# Antibody mutations at the FliW interface

Our target is the bacterial flagellar assembly factor FliW: MKIATKYHGDIEIHEKDIVRFEQGIPGFLEEKQFVLLPLEDTPFIILQSVNTPALGFVLIEPFSYFPTYEIDLDDNTLEQLQITGEQDVALYVILTVADPFDDTTANLQAPIVINVHKRLGKQVILTNTNYKTKHRLFPEKVAK

We start from this antibody Fv, with each chain numbered sequentially: VH: QITLKESGPTLVKPTQTLTLTCTVSGFSLTKRGVHWIRQPPGKALEWLGVILIPRLIIYNAAFMSRLTITKDNSKNQVVLTMNNMDPVDTATYYCARFIKDKYAFAYWGQGTLVTVSS VL: DIQMTQSPSSLSASVGDRVTITCKASQDISTSLAWYQQKPGKAPKLLIYDASTRATGVPDRFSGSGYGTDFTFTISSLQPEDIATYFCQQHFLMLITFGQGTKLEIK

A model of the two together, with the target as the first chain:
């Protein structure tokens, strides 16, 4: 099927590439179908709405930038995503893109969790952690 | 064939703004970042920054207060603007591109020497 | 900020000699390192990426090795056309830093 995208123009996708977010994403509860589109030559991935071309979240895999990042998924999330083991799980965090991009932050408090085999996804709001919604991706600029 | 070519003024006076254009062919600016790199005479290369897509630009922190990188996909052009030029900014300026997903610069422009002098 | 320190800063060798240049990173960069050759007045030419992989068309006499912080570039048998400056580049976490270079002369 052909879709319009925020950053990749018009592209062809397969039905099997679609990741379903049965509960939507907080702030976008009616958006239930997404596709993951890599930005070439970068570690960045776009979570692109299938139905809304202007809606695409910029993601990273958090462990390269935040080596100590870890989360525990509760039983409700495991059931909703049909997760049976770690091999099912891909973990991403949403970036709040800044201008300049060097000021960009990552939301470590609310990761995107995907069952890669079942093609199901959810934004999980973490509780009982010290993670925040704005963690800098790059080192802070030293005062001139 | 992938090519990049720098163009713009070769002489700039102190305090003036430098504007350089990188014209590319053989690849899409919608998919590939173009980097700006400079080399003062006899000195090491200095990475200035990259434009990946229009709101995703990464600058070297040492230069970011003076740099703007923009692009025009329809003209196959990436533009570097550097404010408040100083004689220490005299350098050969290159635009360059990675090998796909290898983060190594296989494709370079020929470079343009910019002299900052009264 | 990741700093790259090259050794030596300059080097003189005879045709047929084995030449070794090193780069040291200020922190672990895994294999995120490339090597370049630059002749006077020319743009740099990529020789090695991912610490040890030769770029297309690069002669077998050029090689690289290393992991973490210590990296080595070798020319197994120096040729007259190898007169140039050689330098490394890291790319860890999308930040790009170049080594200061090693000027290689034939004598």
């Amino acid at each position: 099927m052909k879709i319009a995208t925020k950053y990749h123009g018009d592209i062809e996708i397969h039905e099997k590439d679609i990741v379903r977010f049965e509960q939507g994403i907080p702030g976008f509860l009616e958006e239930k179908q997404f596709v993951l589109l890599p930005l070439e030559d970068t570690p960045f991935i776009i979570l692109q709405s299938v139905n809304t071309p202007a809606l695409g979240f910029v993601l990273i895999e958090p462990f390269s930038y935040f080596p100590t990042y870890e989360i525990d998924l509760d039983d409700n999330t495991l059931e909703q995503l049909q997760i049976t083991g770690e091999q099912d799980v891909a973990l991403y965090v949403i970036l709040t893109v800044a201008d300049p991009f060097d000021d960009t932050t990552a939301n470590l408090q609310a990761p995107i969790v995907i069952n890669v085999h079942k093609r199901l996804g959810k934004q999980v709001i973490l509780t009982n952690t010290n993670y925040k919604t704005k963690h800098r991706l790059f080192p802070e600029k030293v005062a001139k | 064939q992938i090519t990049l070519k720098e163009s713009g003024p070769t002489l700039v006076k102190p305090t003036q703004t430098l504007t350089l254009t990188c014209t590319v062919s053989g690849f899409s600016l919608t998919k590939r970042g173009v980097h700006w790199i400079r080399q003062p005479p006899g000195k090491a290369l200095e990475w200035l920054g990259v434009i990946l897509i229009p709101r995703l630009i990464i600058y070297n922190a040492a230069f970011m207060s003076r740099l703007t990188i923009t692009k025009d996909n329809s003209k196959n052009q990436v533009v570097l603007t550097m404010n408040n030029m100083d004689p220490v900014d005299t350098a050969t300026y290159y635009c360059a591109r990675f090998i796909k997903d290898k983060y190594a610069f296989a494709y370079w422009g020929q470079g343009t020497l910019v002299t900052v002098s009264s | 900020d990741i700093q790259m320190t090259q050794s030596p800063s300059s080097l003189s060798a005879s045709v047929g000699d084995r030449v070794t240049i090193t780069c040291k990173a200020s922190q672990d960069i895994s294999t995120s390192l490339a090597w370049y050759q630059q002749k006077p007045g020319k743009a740099p030419k990529l020789l090695i990426y991912d610490a040890s992989t030769r770029a297309t068309g690069v002669p077998d006499r050029f090689s690289g090795s290393g992991y973490g912080t210590d990296f080595t570039f070798t020319i197994s048998s120096l040729q007259p056309e190898d007169i140039a400056t050689y330098f490394c580049q890291q790319h860890f976490l999308m930040l790009i830093t170049f080594g200061q270079g090693t000027k290689l002369e034939i004598k």

Every structure and binding change we discuss is a computed prediction rather than an experimental observation.

## CDR-H2 and target Tyr7

Our first mutant is heavy-chain Ile53Thr, and its predicted effect is strongly positive. The isoleucine rests against target Tyr7 and Leu39, whereas the smaller threonine keeps only Tyr7. But consider the neighbours: heavy-chain Arg55 and Leu56 now meet that tyrosine too, and heavy-chain Met64, in the framework, reaches target Asp99. A smaller, more polar side chain may let the whole loop settle around the ring. This mutant becomes the current lead.

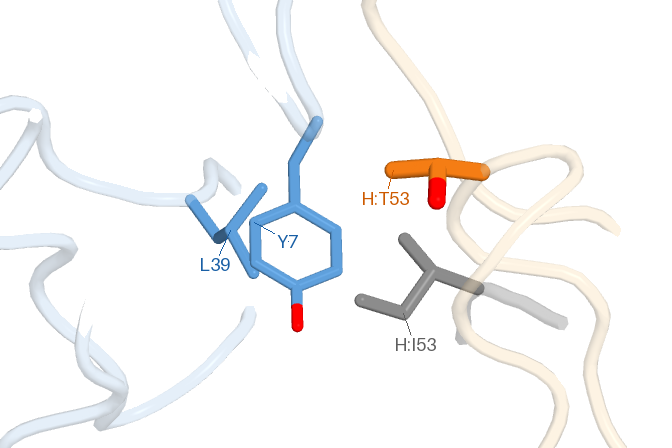
Heavy-chain Ile53Thr, with the old side chain in gray, the new one in orange, and target Tyr7 and Leu39 in blue. Here and below, any dashes link polar atoms that lie close in one sampled model; the text counts only contacts that most of the models share.

## The light chain and the target's aromatic residues

We cross to CDR-L3, where light-chain Phe92Leu ranks far worse than the current lead. Phenylalanine lies against two target rings, Tyr65 and Phe138. Leucine loses the first and only grazes the second. Being hydrophobic is apparently not enough here, and the reach and flat face of the ring probably matter. We keep phenylalanine.

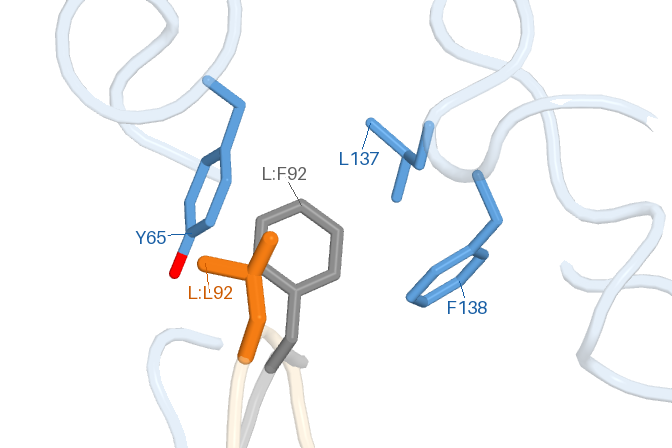
Light-chain Phe92Leu beside target Tyr65, Leu137 and Phe138.

Two residues along, light-chain Met94Tyr is predicted to diminish binding. Methionine runs along target Thr42, Pro43 and Phe44. Tyrosine adds a hydrogen bond to the backbone of target Asp41 but gives up the proline. A flexible chain may follow this stretch better than a rigid ring can, so methionine stays.

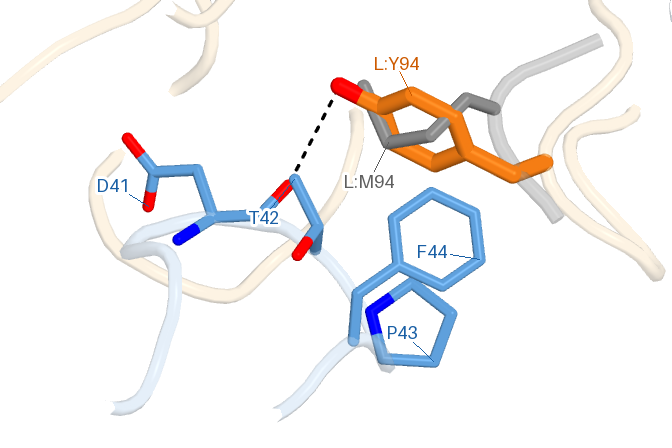
Light-chain Met94Tyr with target Asp41, Thr42, Pro43 and Phe44.

In CDR-L1, light-chain Ser32Met is predicted to boost binding substantially. Serine has no lasting contact with FliW, while methionine is long enough to reach target Tyr65. Other contacts appear as well: heavy-chain Leu52 meets target Phe44, light-chain Ile2 meets target Phe138, and the backbone of light-chain Asp1 hydrogen-bonds to target Asp102. The benefit may come both from covering the tyrosine and from a wider adjustment of the fit. We carry this mutation into the current lead.

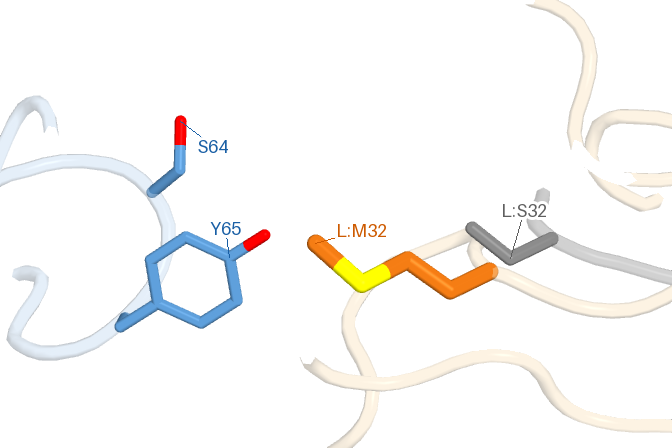
Light-chain Ser32Met near target Ser64 and Tyr65.

Back in CDR-L3, we try light-chain Leu95Asn, and the predicted effect is strongly negative. Leucine touches target Phe101, Asp102 and Phe138. Asparagine keeps Phe138 and hydrogen-bonds to Asp102, but loses Phe101. Heavy-chain Leu52 also parts from target Phe44, and light-chain Phe92 from target Leu137. A hydrogen bond that must compete with water seems poor compensation for nonpolar contact between two rings. We retain leucine.

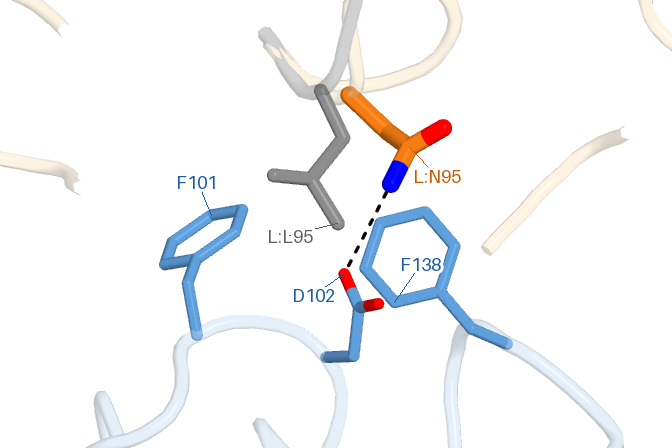
Light-chain Leu95Asn among target Phe101, Asp102 and Phe138.

## The heavy chain around target Asp41

Now to CDR-H1, where heavy-chain Gly33Leu is predicted to be helpful. Glycine, lacking a side chain, makes no consistent contact, while leucine leans on target Asp41. An aspartate may seem an odd partner for leucine, but even a charged residue offers carbon atoms to rest against, and leucine plausibly fills empty space beside it. This mutant is now the current lead.

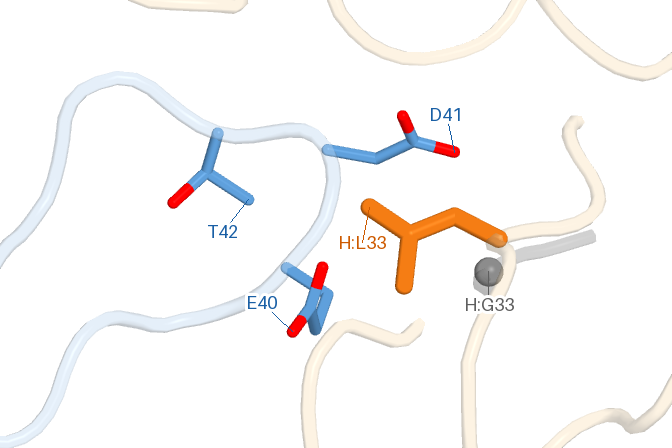
Heavy-chain Gly33Leu next to target Glu40, Asp41 and Thr42.

In CDR-H3, heavy-chain Phe98His ranks worse. Either ring only brushes target Asp41, so the direct contacts do not explain the result. Farther off, the backbone of heavy-chain Leu33 gains a hydrogen bond to that aspartate, but heavy-chain Thr53 loses target Tyr7, and light-chain Leu93 loses target Phe44 and Phe101. Perhaps phenylalanine helps hold the binding loops in position. We leave it there.

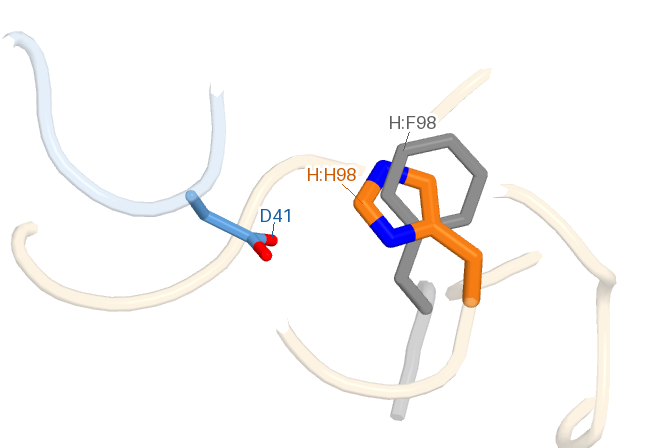
Heavy-chain Phe98His and target Asp41.

What about a positive charge near target Glu40 and Asp41? Heavy-chain Leu33Arg ranks far worse than the current lead. Leucine sits against the aspartate, but the arginine mutant cannot be placed reliably on FliW, so we have no new contacts to interpret. Arginine might be too long or too costly to bury in a space that suits leucine, though that is conjecture. Leucine stays.

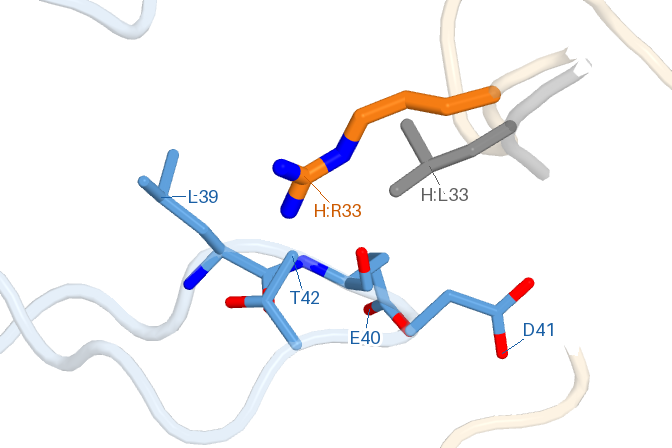
Heavy-chain Leu33Arg, superimposed on the earlier design's pose, with target Leu39, Glu40, Asp41 and Thr42.

Returning to CDR-H3, heavy-chain Tyr103Arg is predicted to be harmful. Tyrosine covers target Thr42 and Pro43 and hydrogen-bonds to the threonine's backbone, while arginine finds no stable partner. Heavy-chain Leu33 and Lys100 pick up contacts on this target loop, but the salt bridge from heavy-chain Arg32 to target Glu40 disappears, as does the backbone hydrogen bond from heavy-chain Asp101 to target Asp41. We set this mutant aside.

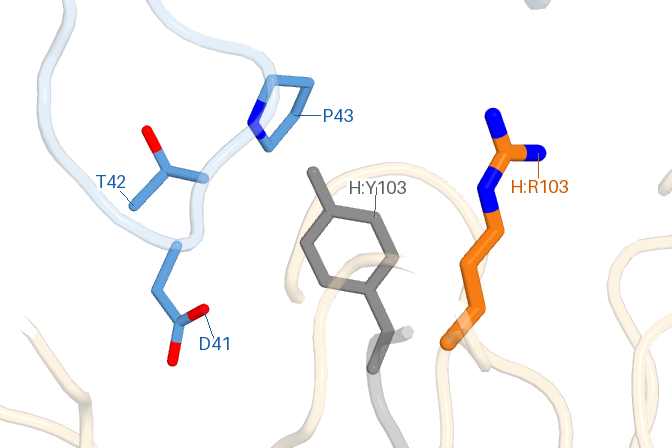
Heavy-chain Tyr103Arg beside target Asp41, Thr42 and Pro43.

At the same position, heavy-chain Tyr103Phe is predicted to be harmless, ranking about level with the current lead. The hydrogen bond is gone, and the ring now lies against target Asp41 and Thr42 instead of Thr42 and Pro43. Taken with the arginine mutant, this suggests that the ring matters more than its hydroxyl. With no clear gain, we keep tyrosine.

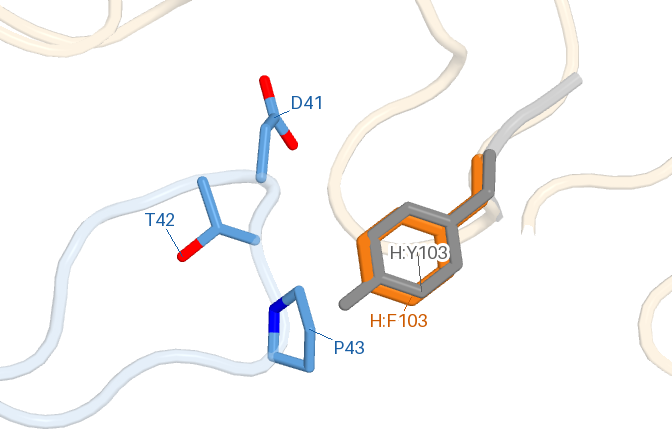
Heavy-chain Tyr103Phe beside target Asp41, Thr42 and Pro43.

## The nonpolar side chains of CDR-L3 and CDR-H2

Next comes light-chain Leu93Met, whose predicted effect is negative. Leucine nestles among target Phe44, Tyr65, Phe101, Leu137 and Phe138. Methionine keeps all of these and even reaches target Ile60. Around it, however, light-chain Gln27 loses target Pro139, light-chain Phe92 loses target Leu137, and heavy-chain Leu33 replaces heavy-chain Asp101 in making a backbone hydrogen bond to target Asp41. Compact, branched leucine may seat the loop better, and we keep it.

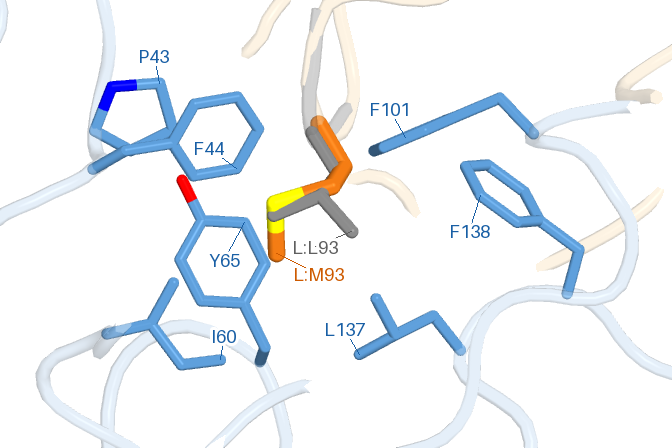
Light-chain Leu93Met among target Phe44, Ile60, Tyr65, Phe101, Leu137 and Phe138.

In CDR-H2, heavy-chain Ile58Trp is predicted to diminish binding sharply. Isoleucine contacts target Phe44 and Phe101, and tryptophan adds target Val97. Yet heavy-chain Thr53 leaves target Tyr7, light-chain Phe92 leaves target Leu137, and we see the same exchange of hydrogen bonds at target Asp41. The bulky ring may gain its extra contact by displacing the rest of the interface. The current lead is unchanged.

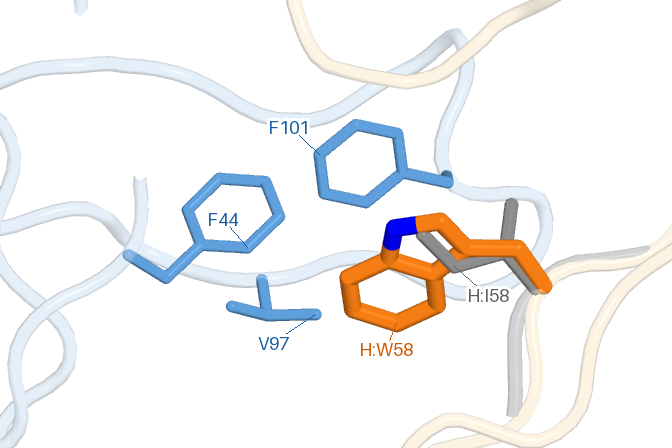
Heavy-chain Ile58Trp with target Phe44, Val97 and Phe101.

Nearby, heavy-chain Leu56Pro is predicted to be very harmful. Leucine rests on target Tyr7, whereas proline has no sustained contact with FliW. Heavy-chain Thr53 and Arg55 lose that tyrosine too, and heavy-chain Arg32 loses its salt bridge to target Glu40. New contacts, including heavy-chain Pro54 on target Tyr7, do not make up for this. Proline restricts the backbone and probably reshapes the loop, so we stay with leucine.

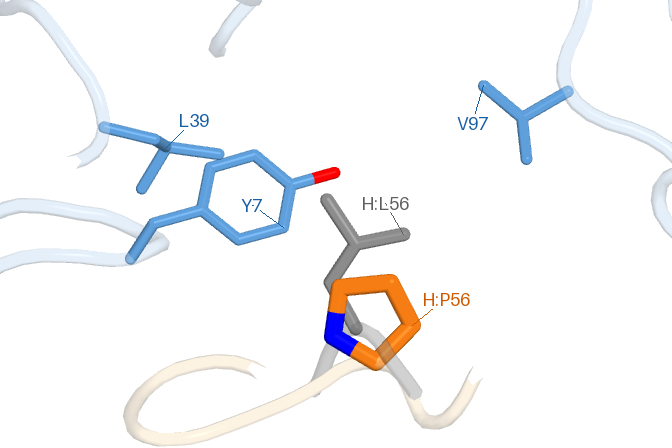
Heavy-chain Leu56Pro near target Tyr7, Leu39 and Val97.

Heavy-chain Ile58Tyr ranks far worse than the current lead. Tyrosine touches target Phe44 and Phe101 just as isoleucine does, so the contacts alone offer no explanation. Since tryptophan also fares badly, we might infer that this site suits a compact aliphatic side chain better than a large ring. Isoleucine remains.

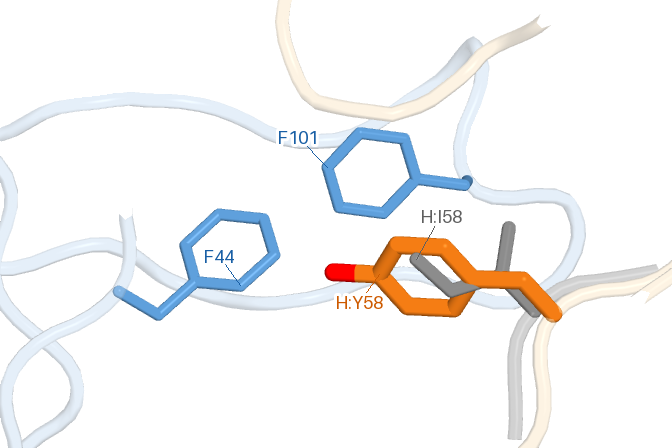
Heavy-chain Ile58Tyr with target Phe44 and Phe101.

For light-chain Leu93Tyr, the predicted effect is strongly negative. Of leucine's partners, tyrosine keeps only target Tyr65. It turns to target Pro43 and Ser64, hydrogen-bonding to the serine, and abandons target Phe44, Phe101, Leu137 and Phe138. The heavy-chain contacts around target Asp41 also rearrange, and the salt bridge to target Glu40 is lost. Tyrosine seems too large and polar for the hollow that leucine fills, and we do not carry it forward.

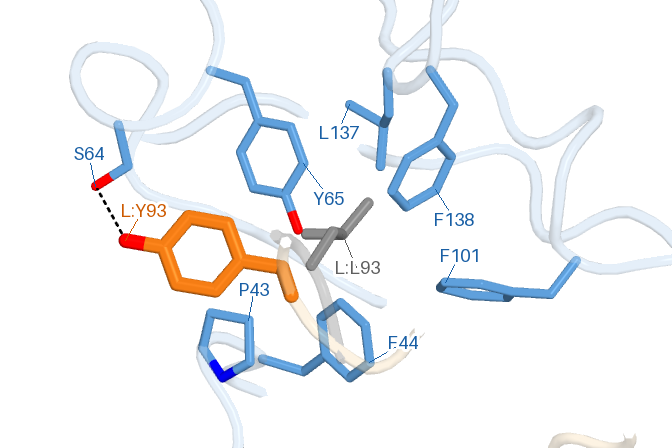
Light-chain Leu93Tyr among target Pro43, Phe44, Ser64, Tyr65, Phe101, Leu137 and Phe138.

## The interface as a whole

Our best design combines heavy-chain Ile53Thr, light-chain Ser32Met and heavy-chain Gly33Leu. It ranks far better than the start, and its interface is predicted with confidence.

Here is its sequence: VH: QITLKESGPTLVKPTQTLTLTCTVSGFSLTKRLVHWIRQPPGKALEWLGVILTPRLIIYNAAFMSRLTITKDNSKNQVVLTMNNMDPVDTATYYCARFIKDKYAFAYWGQGTLVTVSS VL: DIQMTQSPSSLSASVGDRVTITCKASQDISTMLAWYQQKPGKAPKLLIYDASTRATGVPDRFSGSGYGTDFTFTISSLQPEDIATYFCQQHFLMLITFGQGTKLEIK

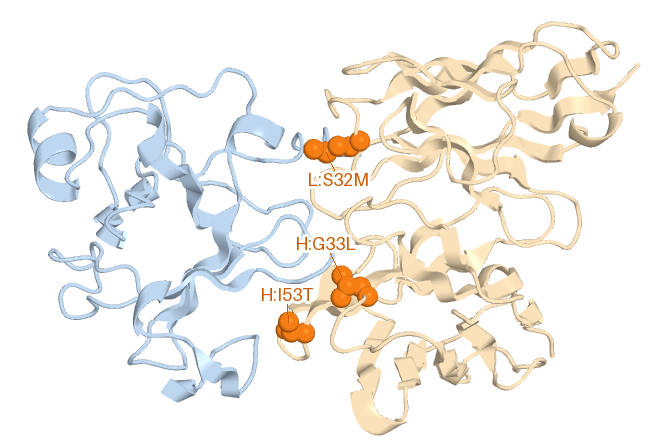
The whole final complex, with FliW in pale blue, the antibody in pale orange, and the side chains that differ from the start as orange spheres.

So what does FliW want from a binder? Against target Phe44, Tyr65, Phe101 and Phe138, the predictions favor nonpolar side chains of particular shapes: leucines at light-chain 93 and 95, a ring at light-chain 92, methionine's reach at light-chain 32, and compact isoleucine at heavy-chain 58.

Along the target loop from Glu40 to Pro43, they favor leucine at heavy-chain 33, tyrosine or phenylalanine at heavy-chain 103, and flexible methionine at light-chain 94, with heavy-chain Phe98 close by and heavy-chain Arg32 supplying a salt bridge. At target Tyr7, they prefer small threonine at heavy-chain 53 alongside leucine at heavy-chain 56.

The predictions argue against large rings at heavy-chain 58 or light-chain 93, proline at heavy-chain 56, and arginine at heavy-chain 33 or 103, despite the acidic target residues nearby. Across light-chain 93 to 95, they favor keeping well-fitted nonpolar contact over trading it for a hydrogen bond.